The surface that the binder covered on SpoVG, a putative septation protein from bacteria, was a stretch of beta strands bordered by loops and a helix. It offered a mixture of hydrophobic and charged side chains.

Here was the target: MEITDVRIYLRDNEKLKAFVTVTFDDDFVVRGMKVIDGNKGRFVAMPSRRRNDGTFQDIAHPINNDMREYIEEKVFKAYDEAVEKRKEELESETAAGPTAAEDAEEEEETEGIEETE

And here was the starting minibinder, 92 residues long: GSEELYSLNKEAFKKIIDKFKRENPGGEQTAEKFYEYLYKNYGSEIVREYAKQKGNTKLSKDYLFDEAMYKVSLQFEDNPEDAKEKYRLLLQ

Predicted complex (target, then binder):
């Protein structure tokens, strides 16, 4: 089972850094993963639901260490790339002024990849 | 025991927060100090209970602790929409 697409939706939050959507084998999508800046380092939180007793239970999750580490590897790589791309866009906007075109990002991401907030 | 951190629920952690505050009076009741206190005094139990829920006991203690505490912290959001959209440490 292979990750074939990772979508990163960055957040302006100290601890919740991004929402993440992962596609497996071009066939199955899992939404609601998150990049979390935890107390002892960053990790990927799985989508979860609130139970009647108020606790949270994962609705999709890896069942072994190899898969968990694989998910983290792919998600963190995509997250770091998204952060760098946003940083470059902000630096280009500052240097070029408010009328600079930022349309290259949309062209790069429109071919079968959706950008949603 | 009835005092175990079964399912890592909010009510159990409310009792631990109260104990932390009694044992650490004054201005040192920060989120960072509380998480240090949790890790030191309850870390093995939190990790063990959470690992049972995950079905994987070989993950690092630090990773399992952080993930468990993330889920516990979500239970303390008064507004359900905040639990979906942001994350705050206990006592933050």
């Amino acid at each position: 089972m292979e990750i074939t697409d990772v979508r990163i939706y960055l957040r302006d939050n100290e601890k919740l850094k991004a929402f993440v959507t992962v596609t497996f084998d071009d066939d199955f999508v899992v939404r609601g993963m998150k990049v979390i800046d935890g107390n002892k380092g960053r990790f990927v939180a799985m989508p979860s639901r609130r139970r009647n007793d108020g606790t949270f239970q994962d609705i999709a999750h890896p069942i072994n260490n190899d898969m968990r580490e694989y998910i983290e590897e792919k998600v963190f790589k995509a997250y770091d790339e998204a952060v760098e791309k946003r940083k470059e866009e902000l630096e280009s906007e500052t240097a070029a002024g408010p009328t600079a075109a930022e349309d290259a990002e949309e062209e790069e991401e429109t071919e079968g990849i959706e950008e949603t907030e | 025991g009835s005092e175990e951190l079964y399912s890592l629920n909010k009510e159990a952690f409310k009792k631990i927060i109260d104990k932390f505050k009694r044992e650490n009076p004054g201005g040192e009741q920060t989120a960072e100090k509380f998480y240090e206190y949790l890790y030191k005094n309850y870390g093995s139990e939190i990790v063990r209970e959470y690992a049972k829920q995950k079905g994987n006991t070989k993950l690092s203690k630090d990773y399992l602790f952080d993930e468990a505490m993330y889920k516990v912290s979500l239970q303390f959001e008064d507004n359900p929409e905040d639990a979906k959209e942001k994350y705050r440490l206990l006592l933050q």

Every structure and binding effect I describe was predicted by a model, and none is an experimental finding. Each design was built from the best sequence so far, which I'll call the parent sequence, and changes were always made in the binder. At the outset, the model could not place that binder on the target with confidence.

The first design changed Q to H at position 75, in helix 4, and E to K at position 85, in helix 5. Neither original residue had a reliable partner. With these changes applied, contact with the target was expected to weaken. The placement stayed uncertain, leaving no contacts to explain why.

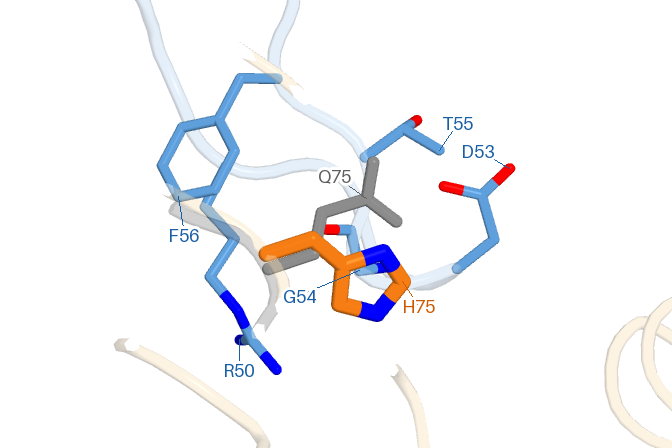
Q to H at position 75, with the old side chain gray, the new one orange, and target residues including G54, T55 and F56 blue. Here and below, any dashes link polar atoms that lie close in one sampled model; the text counts only contacts that most of the models share.

Again from the start came T to S at position 57, in a loop, and D to Y at position 66, in helix 4, neither with established contacts. In the prediction, the pair appeared to boost binding, and it was carried forward. The binder now had a defined pose, with S57 against target I63 and Y66 against target K40. An aromatic ring can lie along a lysine's hydrocarbon stem, which may have helped, though the two effects could not be separated.

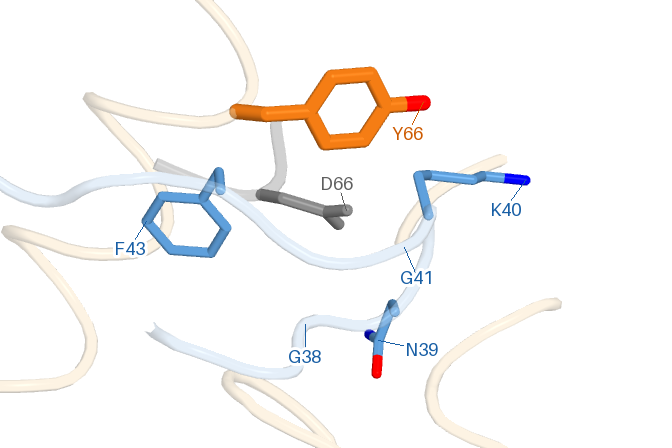
D to Y at position 66, near target N39, K40 and F43.

Next, helix 4 received K to A at position 61 and Y to R at position 63. Binder K61 had no regular partner, while Y63 leaned on target R68. This variant's predicted grip was far looser than before. No dependable pose remained, perhaps because an arginine had been brought up against another positive charge.

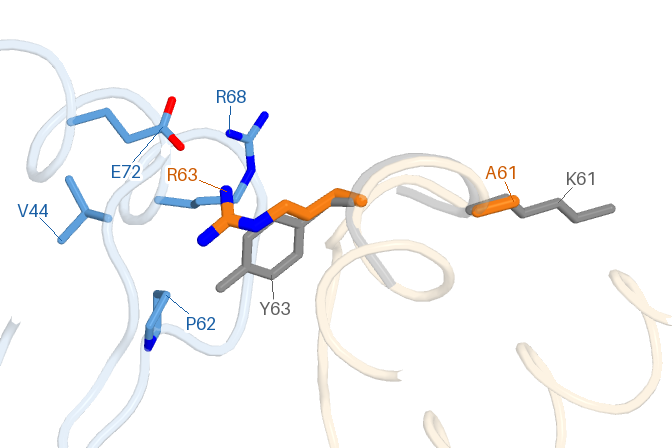
Y to R at position 63 and K to A at position 61, overlaid on the parent's pose near target R68 and E72.

Then came S to D at position 7, L to M at position 59, and Y to R at position 70. In the binder's loops, S7 grazed target D53 and T55, and L59 met target I63, N64 and R68. Y70, in helix 4, lay on target I36, F43 and A45. The computed verdict was that the set seemed to hurt binding badly. The pose became uncertain, and putting a charge on that hydrophobic patch was a plausible cause.

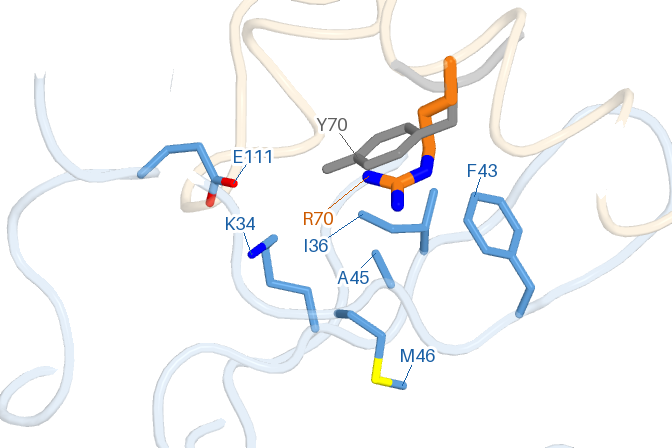
Y to R at position 70, overlaid on the parent's pose near target I36, F43 and A45.

The following design made only Y to R at position 63, replacing the ring beside target R68. With this change applied, contact was expected to weaken sharply. The model no longer settled on a placement, so this change alone sufficed to disrupt this parent sequence, possibly through lost packing and charge repulsion.

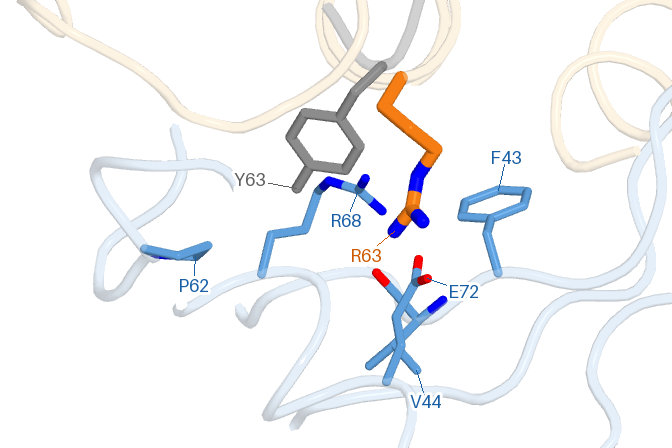
Y to R at position 63, overlaid on the parent's pose near target F43, R68 and E72.

Another design combined Y to R at position 35 and K to Q at position 54, both in helix 3, with S to T at position 57. Binder Y35 brushed target N39, K54 formed a salt bridge with target D58 and rested on target H61, and S57 touched target I63. As modelled, the combination appeared to compromise binding. No clear pose emerged. Glutamine cannot keep a salt bridge, which may have contributed.

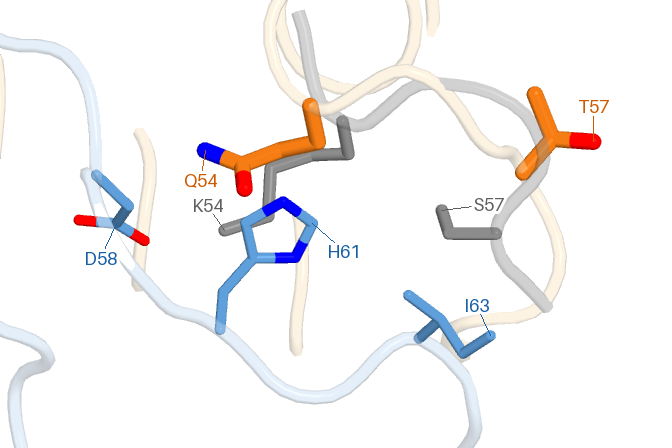
K to Q at position 54 and S to T at position 57, near target D58, H61 and I63.

K to H at position 54 then replaced just the lysine that met target D58 and H61. The variant's computed grip was looser than before, and its placement was unreliable. Histidine, shorter and mostly uncharged, probably could not stand in for lysine in this arrangement.

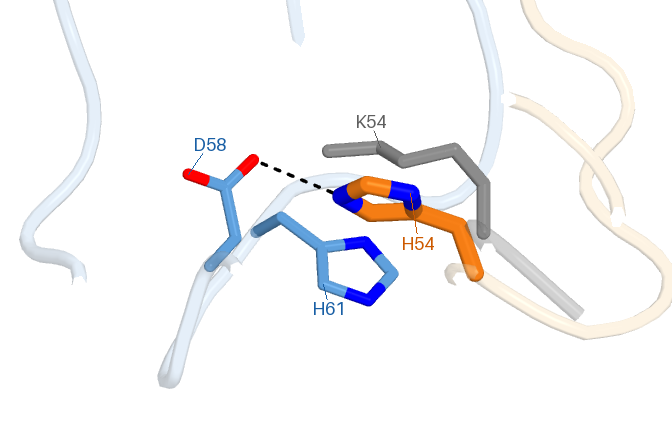
K to H at position 54, near target D58 and H61.

Next were E to F at position 67 and K to I at position 71, in helix 4, with L to F at position 91, near the tail. Binder E67 sat near the like-charged target D58, K71 paired with that aspartate and lay against target F56, and L91 skimmed target K15. By the model's account, these changes seemed to hurt binding greatly. The pose was unresolved, and losing the salt bridge may have outweighed any relief from repulsion.

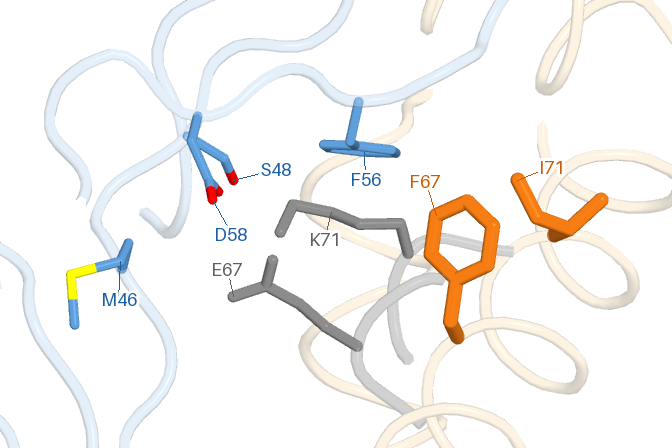
K to I at position 71 and E to F at position 67, overlaid on the parent's pose near target F56 and D58.

A further design joined Y to M at position 50, K to D at position 58, and Y to R at position 63. Binder Y50, in helix 3, lightly touched target D58, loop residue K58 shared a backbone hydrogen bond with target I63, and Y63 met target R68. With all three applied, contact was expected to weaken severely. There was no trustworthy pose, and the arginine, already harmful alone in this parent sequence, could have accounted for that.

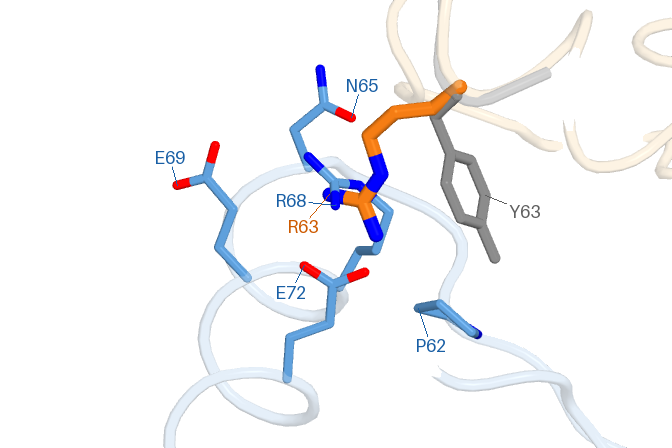
Y to R at position 63, overlaid on the parent's pose near target R68, E69 and E72.

L to K at position 89 altered a helix 5 residue with no lasting target contact. In the calculation, it appeared to compromise binding. The binder lost its defined placement, a result the contacts did not explain.

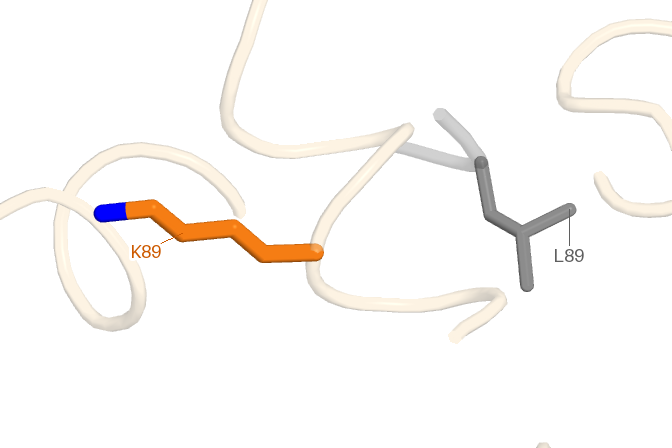
L to K at position 89, overlaid on the parent's pose with no target residue near enough to draw.

Then came K to E at position 58, E to P at position 67, and K to S at position 71. The old residues respectively bonded to the backbone of target I63, sat near target D58, and engaged target F56 and D58. The predicted grip was much looser than before, with no convincing pose. Proline may have distorted helix 4, and serine could not supply lysine's charge.

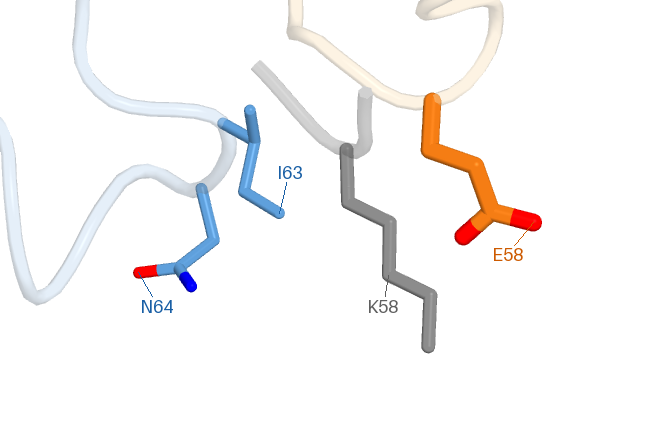
K to E at position 58, overlaid on the parent's pose near target I63 and N64.

K to N at position 58 changed only the loop residue bonded to target I63. The model's reading was that it seemed to help binding, and it entered the parent sequence. Binder N58 kept that backbone hydrogen bond and added another to target N65. Asparagine readily adopts turn conformations, so it may have let the loop fit more closely.

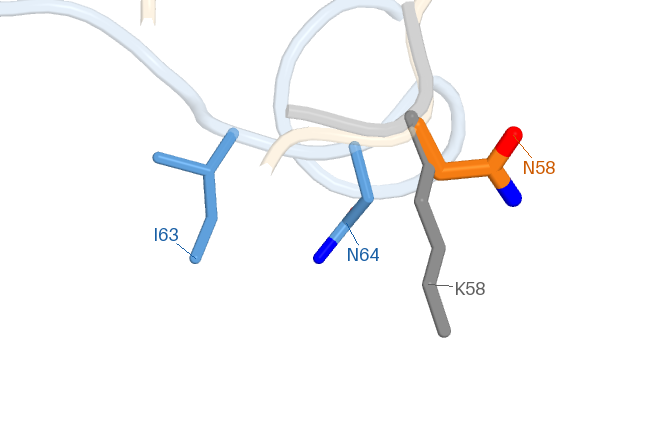
K to N at position 58, near target I63 and N64.

S to T at position 57 and Y to D at position 66 restored two starting residues where the binder touched target I63 and K40. With these applied, contact was expected to weaken. Binder T57 still met target I63, and Y35 picked up target K40, but D66 found no steady partner. Losing the tyrosine's packing seemed the likelier cost in this pose.

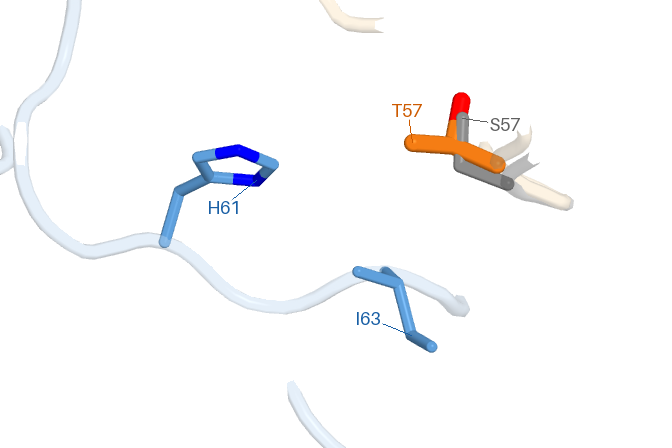
S to T at position 57, near target H61 and I63.

The next design combined S to P at position 2, Y to R at position 63, and Y to D at position 66. Binder S2, in helix 1, had no regular contact, while the tyrosines rested on target R68 and K40, respectively. In the prediction, the trio appeared to boost binding greatly, and it became the parent sequence.

The pose shifted. Binder R63, though still near target R68, now lay on target F43 and formed a salt bridge with target E72. Binder D66 nestled against target G38 and N39 and hydrogen-bonded to the backbone of target N39 and K40. Elsewhere in the binder, P2 had no steady partner, N58 gained a hydrogen bond to target R68, D62 reached target K40, and K54 let go of target D58 and H61. Notice that both tyrosine replacements had appeared in losing designs. Their value probably depended on the surrounding sequence and the new pose, and no single change could take the credit.

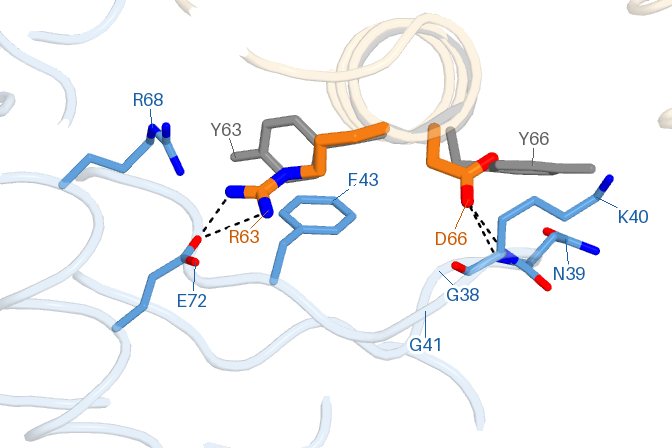
Y to R at position 63 and Y to D at position 66, with the old binder overlaid on the new pose near target N39, K40, F43, R68 and E72.

From there, R to V at position 63 and K to L at position 71 replaced the residues that bridged to target E72 and D58 and lay on target F43 and F56. The modelled grip was far looser than before, and the binder could not be placed reliably. Shorter hydrophobic side chains presumably could not replace that combination of reach and charge.

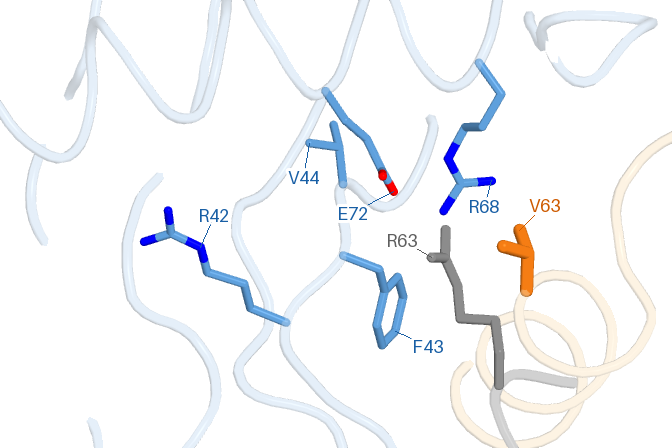
R to V at position 63, near target F43, R68 and E72.

L to M at position 74, in helix 4, came with D to W at position 78, in the following loop. Binder L74 touched target F56 and E111, and D78 formed a salt bridge with target R50. The computed assessment was that the pair seemed to hurt binding badly. M74 retained only target F56, and W78 had no consistent partner, suggesting that the lost charge pair mattered.

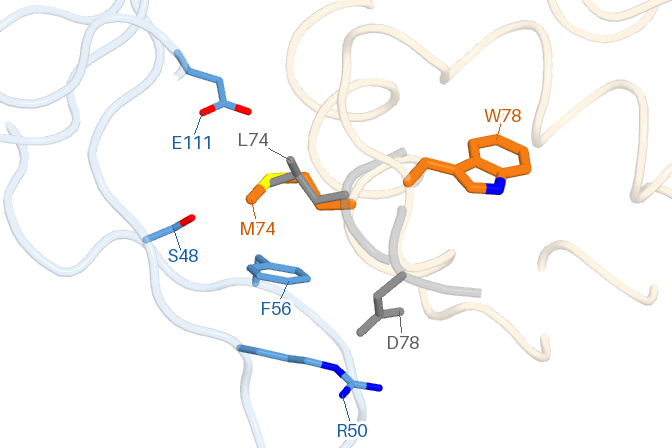
L to M at position 74 and D to W at position 78, near target R50, F56 and E111.

L to I at position 74, again with D to W at position 78, involved those same contacts. With these applied, contact was expected to weaken greatly. This time the pose itself was uncertain. The shared tryptophan was a natural suspect, although it was never tried alone.

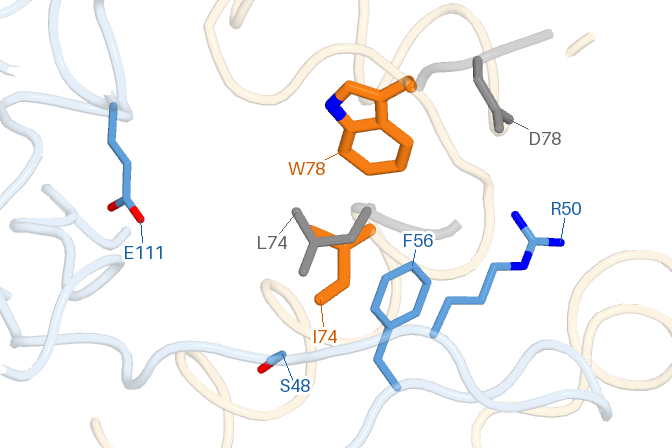
L to I at position 74 and D to W at position 78, near target R50, F56 and E111.

D to W at position 66 replaced the aspartate that held the target loop from G38 to K40. As modelled, it appeared to compromise binding severely, leaving no clear placement. Tyrosine had served here in the earlier pose, but the shifted one probably needed a small hydrogen-bond acceptor.

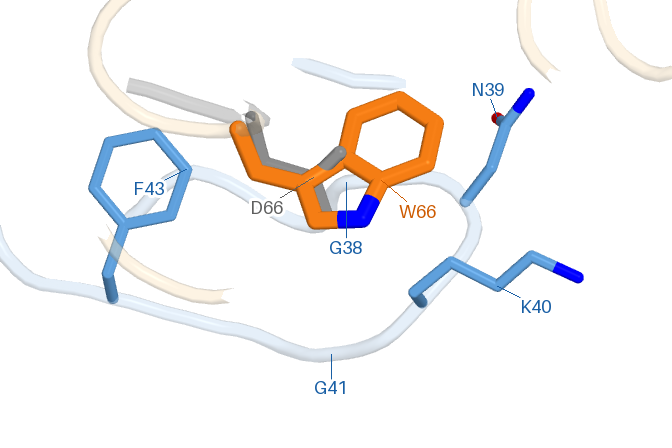
D to W at position 66, near target G38, N39 and K40.

L to F at position 59 enlarged a loop residue resting on target R68. The variant's predicted grip was much looser than before. Binder F59 still touched that arginine, so the contacts did not explain the loss, though a rigid ring may have fitted less well.

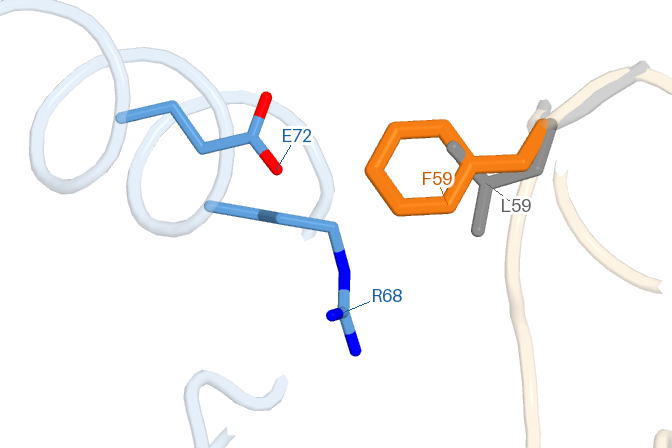
L to F at position 59, near target R68 and E72.

The best design overall therefore carried S to P at position 2, T to S at position 57, K to N at position 58, and Y to R at position 63, with position 66 back at its original aspartate. It had a confidently modelled interface and was predicted to bind far better than the start.

Its sequence was: GPEELYSLNKEAFKKIIDKFKRENPGGEQTAEKFYEYLYKNYGSEIVREYAKQKGNSNLSKDRLFDEAMYKVSLQFEDNPEDAKEKYRLLLQ

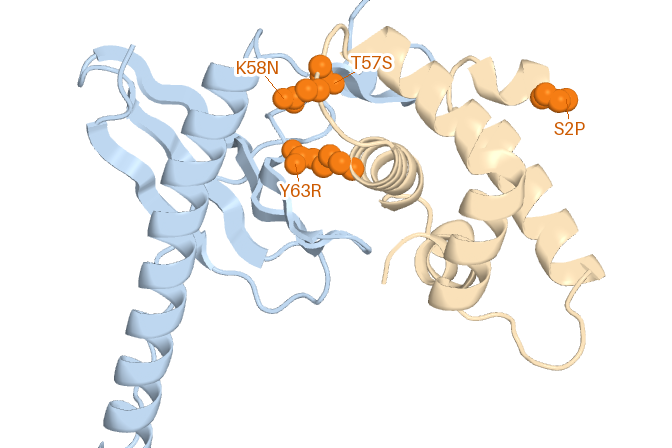
The whole final complex, with the target pale blue, the binder pale orange, and side chains that differ from the start as orange spheres.

So what did this target want? The predictions favored an interface carried by binder helix 4 and its flanking loops. At its center were an aromatic Y70 over target I36, F43 and A45, and L74 and Q75 against target F56. Around them, the predictions favored complementary charges: long, positive side chains at binder positions 63 and 71 for target E72 and D58, and an acid at 78 for target R50. They also favored compact hydrogen-bonding residues, asparagine at 58 for target N65 and R68 and aspartate at 66 for the backbone of target N39 and K40, along with leucine at 59.

In the final pose, the predictions argued against bulky rings at binder positions 59 and 66. Designs that charged position 70 or traded salt bridges for hydrophobic residues also fared poorly, though those changes came in groups. Above all, the preferences at 63 and 66 depended on context: arginine and aspartate were favored there only together, in the shifted pose.